The target is a DUF3168 domain-containing protein from Lactobacillaceae.

Target sequence: MTLSEWYEDAQAQLTADGLNPVFVQPDVKSTLPLVFVNVHVDSDMSSKTGTLSSVGQQVDIYDSIDTPPAEWEDFVRKVKWSLSKVTRWQSLTASNSIDTSMGDSTPLRRCMLIITLEGDY

Starting minibinder: GRNSVYSGRDREVARELKKNAKNLSDEDIEIIINAGREGRVSEKFKGKISRDLVKKIREAAAFYEYIDENMMFLLMRAAELIEKALDQ

Here is the predicted structure of the unmutated complex.
């Protein structure tokens, strides 16, 4: 699976699961909750025998701070499950925070996912 | 010749399941790992899957829910792929 195919399949799967994927930097007008499929970082070790073997894909989940914690955790879990249907990953890490970078007076719930993808070429 | 050594990650998964999910046989674990790697149930395992296996995998996933979320999702995905193959 190429990265281009992964992005297409991720958009399709998140959309089918009703999770509001976006692929450009959201702003204060964006509909919440949303799933921002952000940048990726290639990890290419000189000792590897194949092509690109590891990709770190960032996915940022945002919602209103007014969303109850149980609903927030459920949404995050649904996003993780939806992405697990796209392809097998090596690992996923999640970091929760309150984000104020989208607007000075609008704190948001944020979960940053880092997904380590393992691809064949 | 693709039936040689599993990856280090696959060996770790097998070790964890043998330790913590004692209701899964070695063959069950092989089916789980193979389904995850292939994105489907391989032809050689189609006569060896069952609704009982799906149930056992989902019970193991529930065990990992608050212990190792990556293991939980790996198991949930395997259960889904196996159930899809049974529904054919």

All structures and binding changes here are computed predictions, not laboratory measurements.

What does A60T+M72F do to the starting design, our first baseline?

Prediction: Predicted binding is about the same. On binder helix 4, Met72 rests against target Arg77, whereas Phe72 only grazes it. Position 60, on helix 3, makes no lasting contact either way. Replacements are kept only when predicted binding strengthens, so the baseline stands.

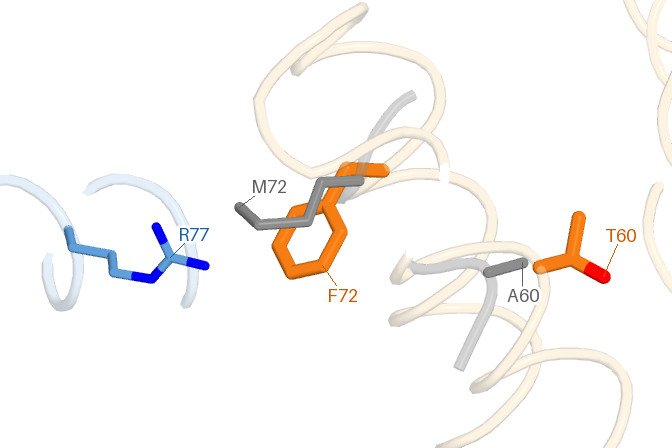
A60T+M72F with target Arg77, showing old side chains in gray, new ones in orange and target residues in blue. Dashes in these pictures mark polar contacts in a single prediction; the description keeps to bonds found in a majority of the models.

How does I33E+E65W fare?

Prediction: Predicted binding is far weaker. Binder Glu65 (helix 3) forms a salt bridge with target Arg77, which tryptophan cannot do, and Ile33 (helix 2) brushes target Arg88. The variant has no reliable placement, and either replacement could be responsible.

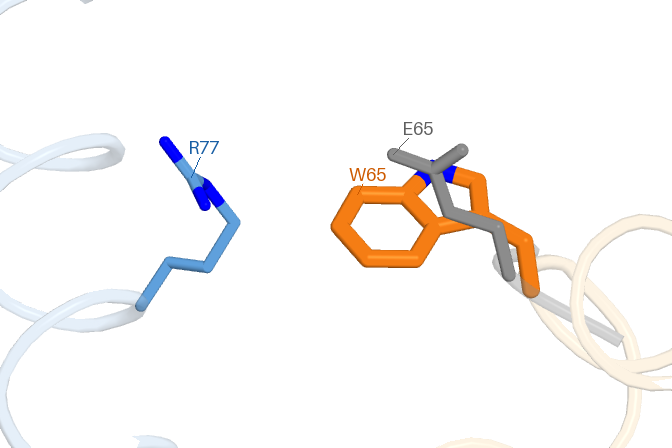
E65W with target Arg77.

What follows from R37E+A60F?

Prediction: The pair weakens predicted binding. Binder Arg37, on helix 2, lies just within reach of target Arg88, so reversing its charge might look attractive. However, the variant's pose is uncertain, and the contacts do not explain the loss.

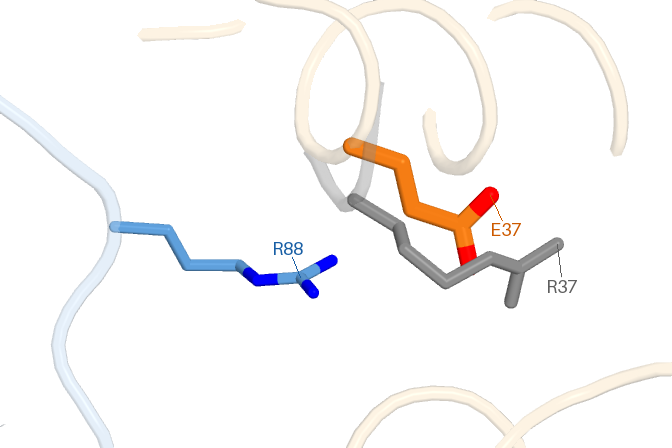
R37E with target Arg88.

What about R9A+R37Q?

Prediction: Predicted binding is weaker, with no dependable pose. Binder Arg9, on helix 1, lies against target Gln90 and hydrogen-bonds to its backbone. An alanine side chain cannot supply that bond, though Gln37 may also contribute.

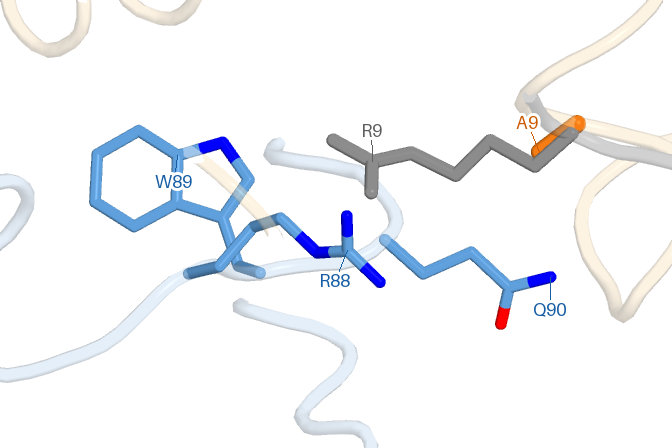
R9A laid onto the baseline pose, with target Arg88, Trp89 and Gln90.

How does R9W+N70F+E80V compare?

Prediction: Weaker binding is predicted. On binder helix 4, Asn70 hydrogen-bonds to target Trp89 and the Leu92 backbone, while Glu80 leans on target Trp81. Phenylalanine cannot make Asn70's bonds, a plausible cost, but three replacements and an unsettled pose leave the cause open.

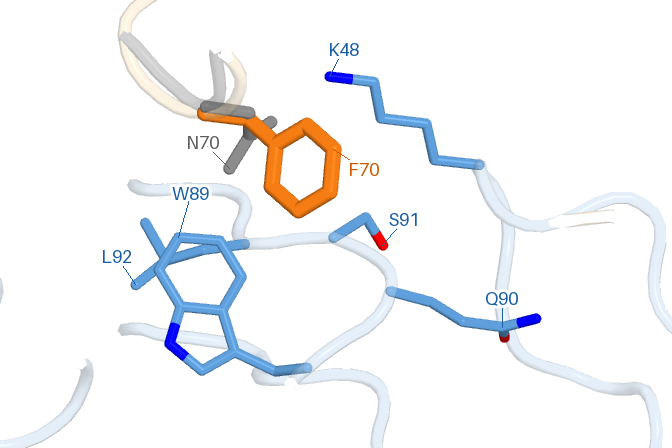
N70F with target Trp89, Ser91 and Leu92.

What happens with D10R+F73L?

Prediction: Predicted binding is essentially unchanged. On binder helix 1, Asp10 pairs with target Arg88, while Arg10 finds target Glu118 instead. On helix 4, Leu73 keeps Phe73's contacts with target Trp81 and Trp89 but not Lys80. The binder shifts, gaining contact with target Lys85 and losing others, including Glu65's salt bridge, so gains may offset losses.

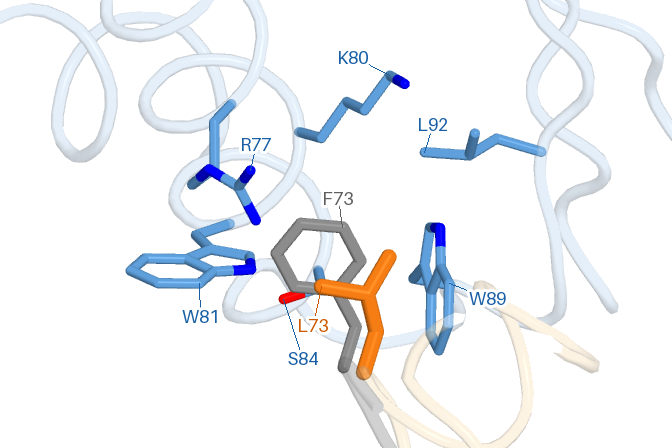
F73L with target Lys80, Trp81 and Trp89.

Where does E80M+I82V lead?

Prediction: Predicted binding is far stronger, and this becomes the baseline. Binder Met80 lies against both target Trp81 and Lys85, where Glu80 met only Trp81, and binder Phe73 now also reaches target Ser84. A flexible, nonpolar side chain probably suits the ring and lysine's hydrocarbon stem. Position 82, also on helix 4, has no lasting target contact, but its share is not isolated.

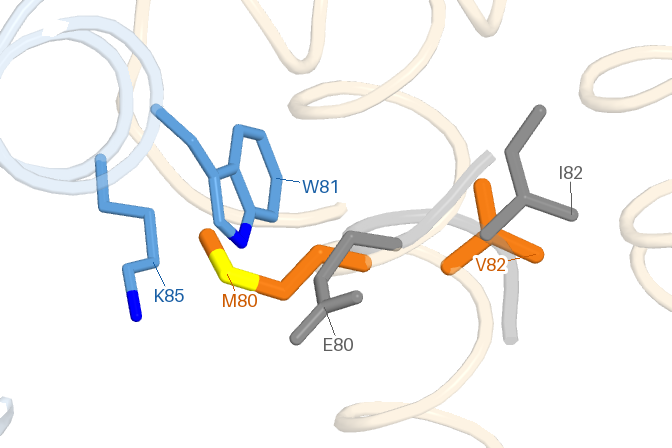
E80M+I82V with target Trp81 and Lys85.

What does R9M+F73S+R77A do?

Prediction: Much weaker predicted binding results, without a trustworthy pose. Binder Phe73 nestles among target Lys80, Trp81, Ser84 and Trp89, and binder Arg77 (helix 4) hydrogen-bonds to the Ser84 backbone. Shrinking both likely strips the center of the interface. Binder Arg9 has only glancing contacts in this baseline.

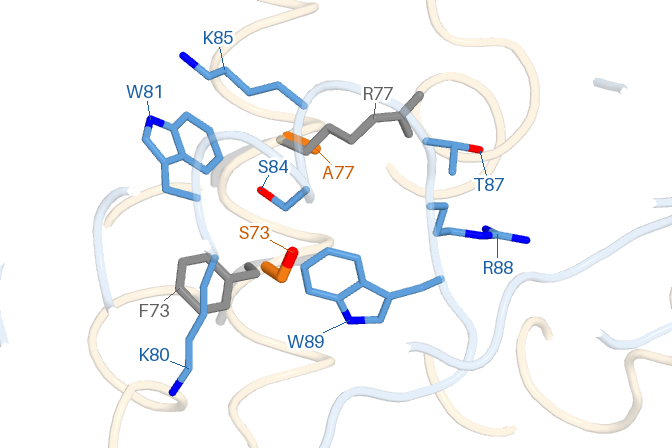
F73S+R77A laid onto the baseline pose, with target Trp81, Ser84 and Trp89.

And R37Y+F73S?

Prediction: Predicted binding is far weaker, and the placement is unclear. Binder Arg77 remains this time, suggesting that small, polar serine is a poor substitute for Phe73 against the target's tryptophans. Tyr37 could add to the loss.

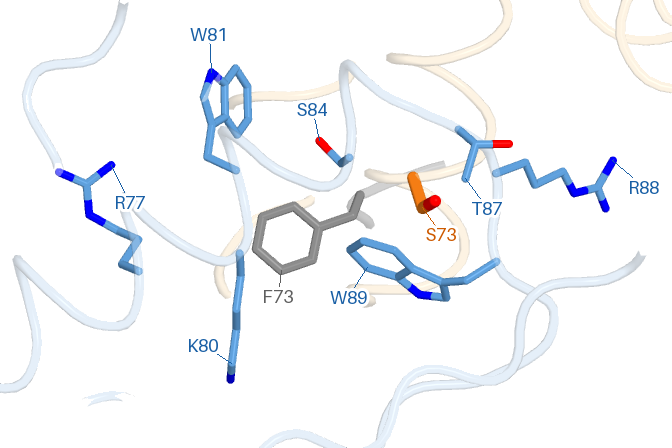
F73S with target Lys80, Trp81 and Trp89.

What comes of R37E+E69Y?

Prediction: Binding is predicted to be far weaker. Binder Glu69, on helix 4, forms a salt bridge with target Lys80. Tyr69 instead meets target Leu92 and hydrogen-bonds to its backbone, which may not repay the lost charge pair. Binder Glu37, like the arginine before it, only skims target Arg88.

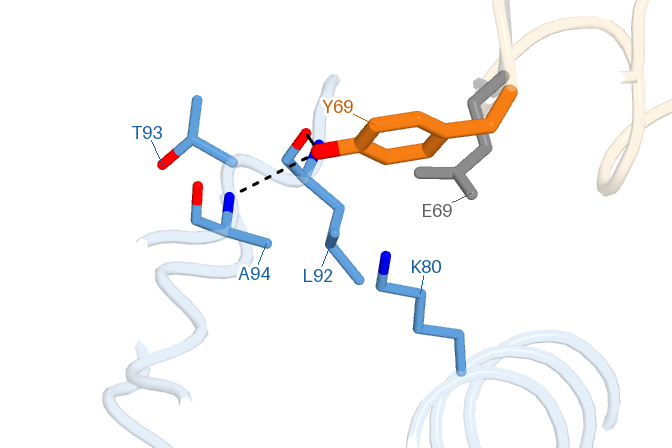
E69Y with target Lys80 and Leu92.

How does the baseline respond to K56R+M76K?

Prediction: Predicted binding holds about level, so neither replacement is kept. On binder helix 4, Lys76 rests on target Trp81 as Met76 did, but brings a positive charge near target Arg77, which loses its contact with binder Met72. Position 56, on helix 3, does not engage the target.

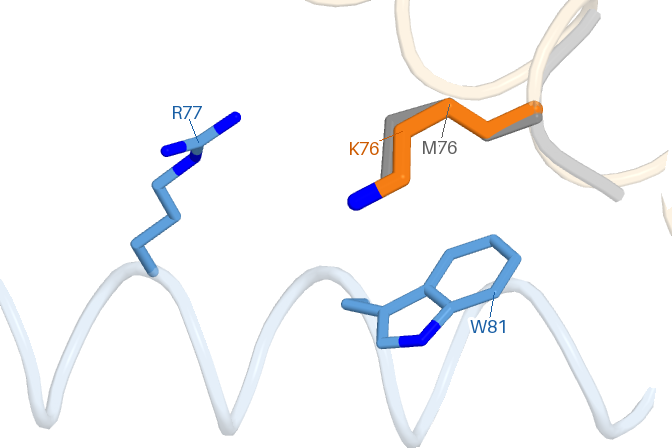
M76K with target Arg77 and Trp81.

What is the effect of R37Q+F73V?

Prediction: This round leaves predicted binding far weaker and the pose uncertain. Valine is nonpolar, like the leucine tolerated earlier at binder position 73, but may be too short to span target Trp81 and Trp89. The effect of Gln37 cannot be separated out.

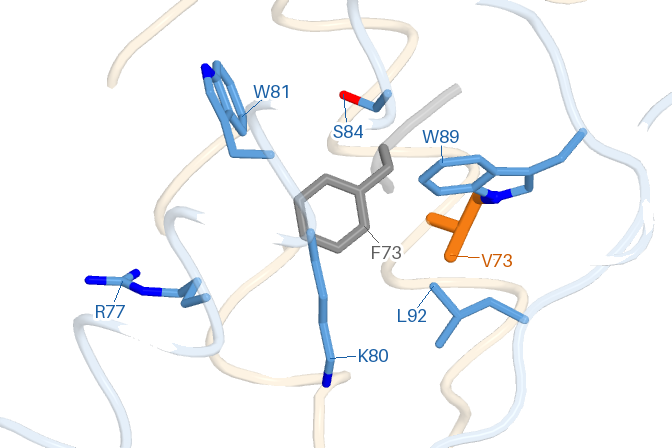
F73V with target Trp81, Ser84 and Trp89.

How does D10W+R37Q turn out?

Prediction: Far weaker binding is predicted, with no settled placement. Tryptophan cannot reproduce the salt bridge from binder Asp10 to target Arg88. Since Arg10 found another partner earlier, this position may need a charge pair, although Gln37 again clouds the comparison.

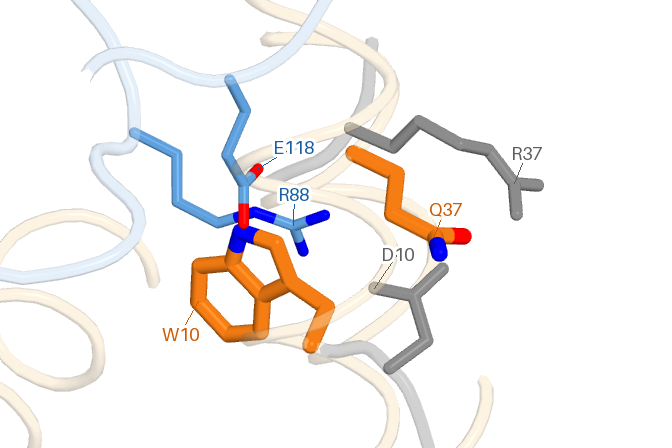
D10W+R37Q laid onto the baseline pose, with target Arg88 and Glu118.

What happens with V13I+K18A+A85E?

Prediction: Predicted binding is stronger, and all three replacements join the baseline. On binder helix 1, Ile13 reaches target Arg88, which the shorter Val13 did not steadily touch. That added packing is a plausible cause, though Ala18 (helix 1) and Glu85 (helix 4) could help without contacting the target.

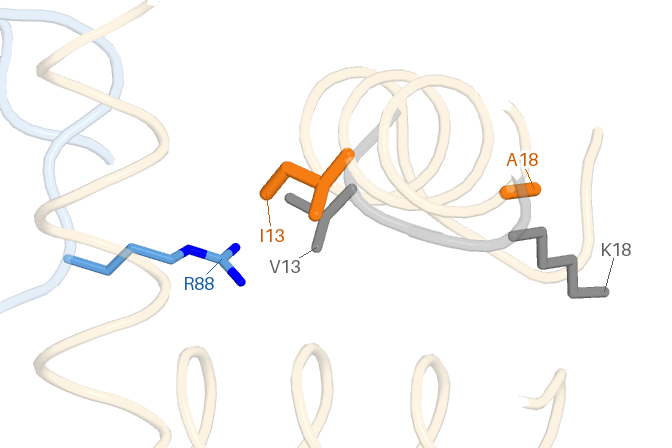
V13I+K18A with target Arg88.

What does N70Q+M76D bring?

Prediction: Predicted binding becomes much weaker. Binder Gln70, just one carbon longer than asparagine, loses the hydrogen bonds to target Trp89 and Leu92, suggesting a tight geometric requirement. Binder Asp76 hydrogen-bonds to target Trp81 in place of Met76's packing, and binder Met80 also loses its hold on that ring.

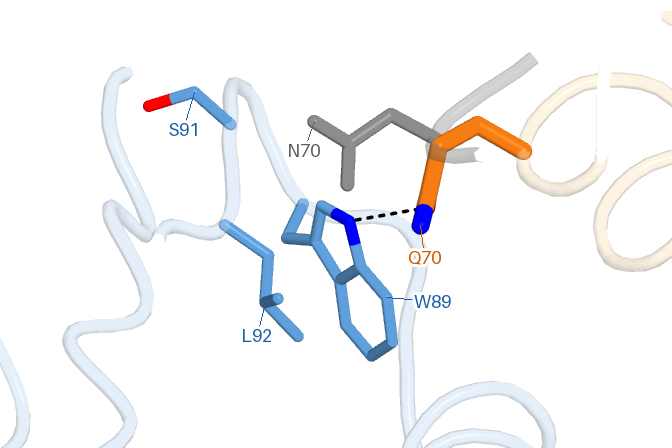
N70Q with target Trp89, Ser91 and Leu92.

How does E65M+E69R+R77L fare?

Prediction: The result is far weaker predicted binding. The binder loses its salt bridges to target Arg77 and Lys80 and adopts a different pose. Its Leu77 sits against target Lys80 and Trp81, whereas the arginine bonded to the target's Ser84 backbone. Together, these polar links probably help orient the binder.

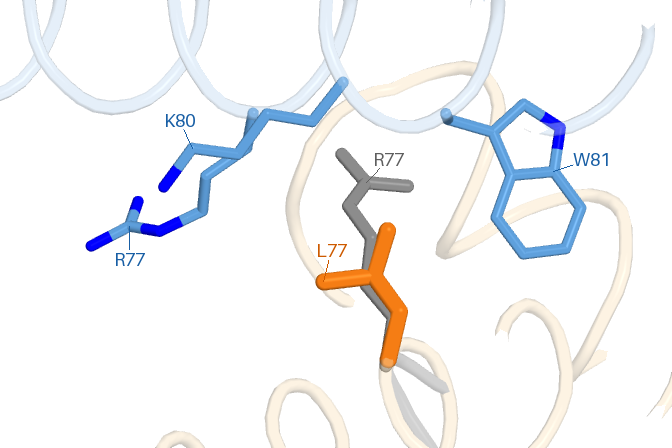
R77L with the old binder laid onto the new pose, beside target Arg77, Lys80 and Trp81.

What about R37S+R77I?

Prediction: Predicted binding is much weaker, and no clear pose emerges. Isoleucine cannot make binder Arg77's hydrogen bond to target Ser84 and may miss its packing against target Lys85 and Thr87. This fits the alanine and leucine results, although Ser37 may matter too.

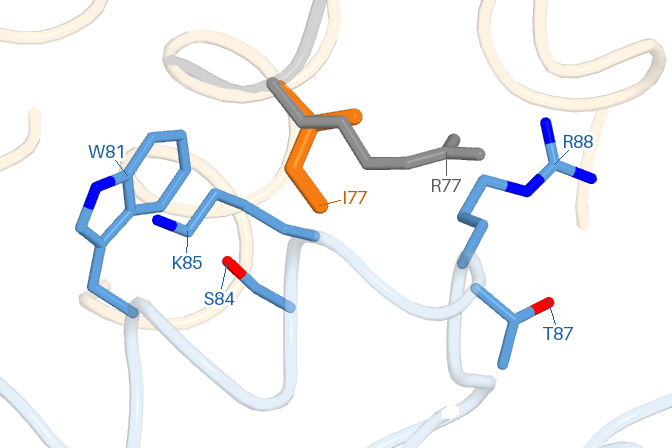
R77I laid onto the baseline pose, with target Ser84, Lys85 and Thr87.

What does K56R+M76K do on the present baseline?

Prediction: Predicted binding is stronger, and the pair is kept. Binder Lys76 again takes over methionine's contact with target Trp81, close to the like charge of target Arg77, while binder Arg56 makes no lasting contact. These contacts do not explain the gain. The pair was neutral before V13I+K18A+A85E, so its effect may depend on the surrounding sequence.

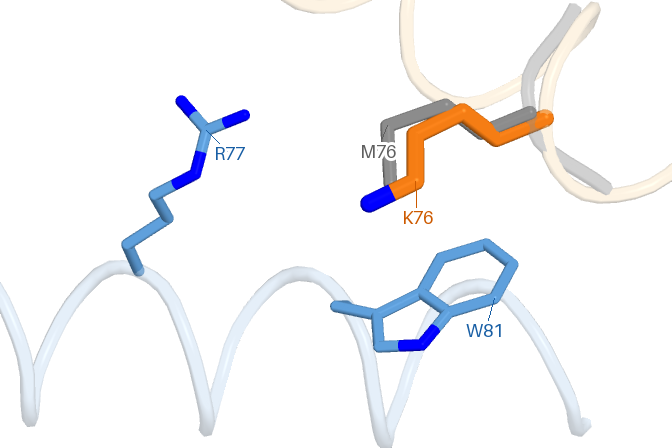
M76K with target Arg77 and Trp81.

The best design overall carries V13I+K18A+K56R+M76K+E80M+I82V+A85E. Its predicted binding is far stronger than the starting design's, and its interface is modelled with confidence.

Final sequence: GRNSVYSGRDREIARELAKNAKNLSDEDIEIIINAGREGRVSEKFKGKISRDLVKRIREAAAFYEYIDENMMFLLKRAAMLVEKELDQ

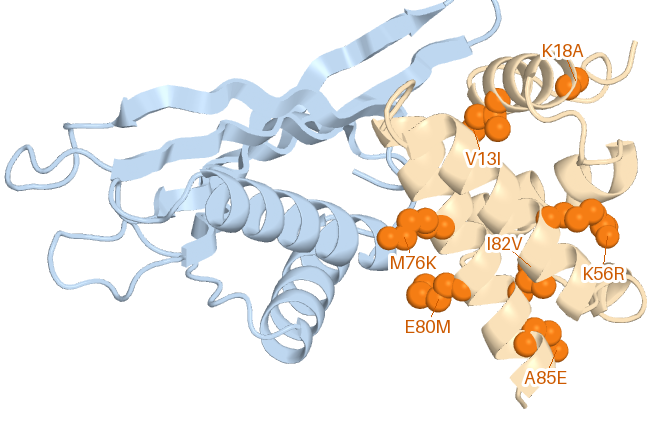
The final complex, with the target in pale blue, the binder in pale orange and side chains that differ from the start as orange spheres.

The predictions favor a binder whose helix 4 covers target Trp81 and Trp89. That calls for a sizeable nonpolar side chain at binder position 73, methionine at 80, and a long side chain, lysine or methionine, at 76. Polar links surround this patch: binder Asn70 and Arg77 hydrogen-bond to the target backbone, while Glu65 and Glu69 pair with target Arg77 and Lys80. From helix 1, Asp10 and Ile13 offer target Arg88 an opposite charge and a packing surface, and binder Arg9 pairs with target Glu118.

The predictions disfavor small side chains at binder position 73, larger ones at 70, aspartate at 76, nonpolar ones at 9, 10 or 77, and loss of the acids at 65 and 69. Every round that replaces binder Arg37 also weakens predicted binding, despite its like charge with nearby target Arg88. Because the replacements always come in groups, each of these single-position preferences remains an inference.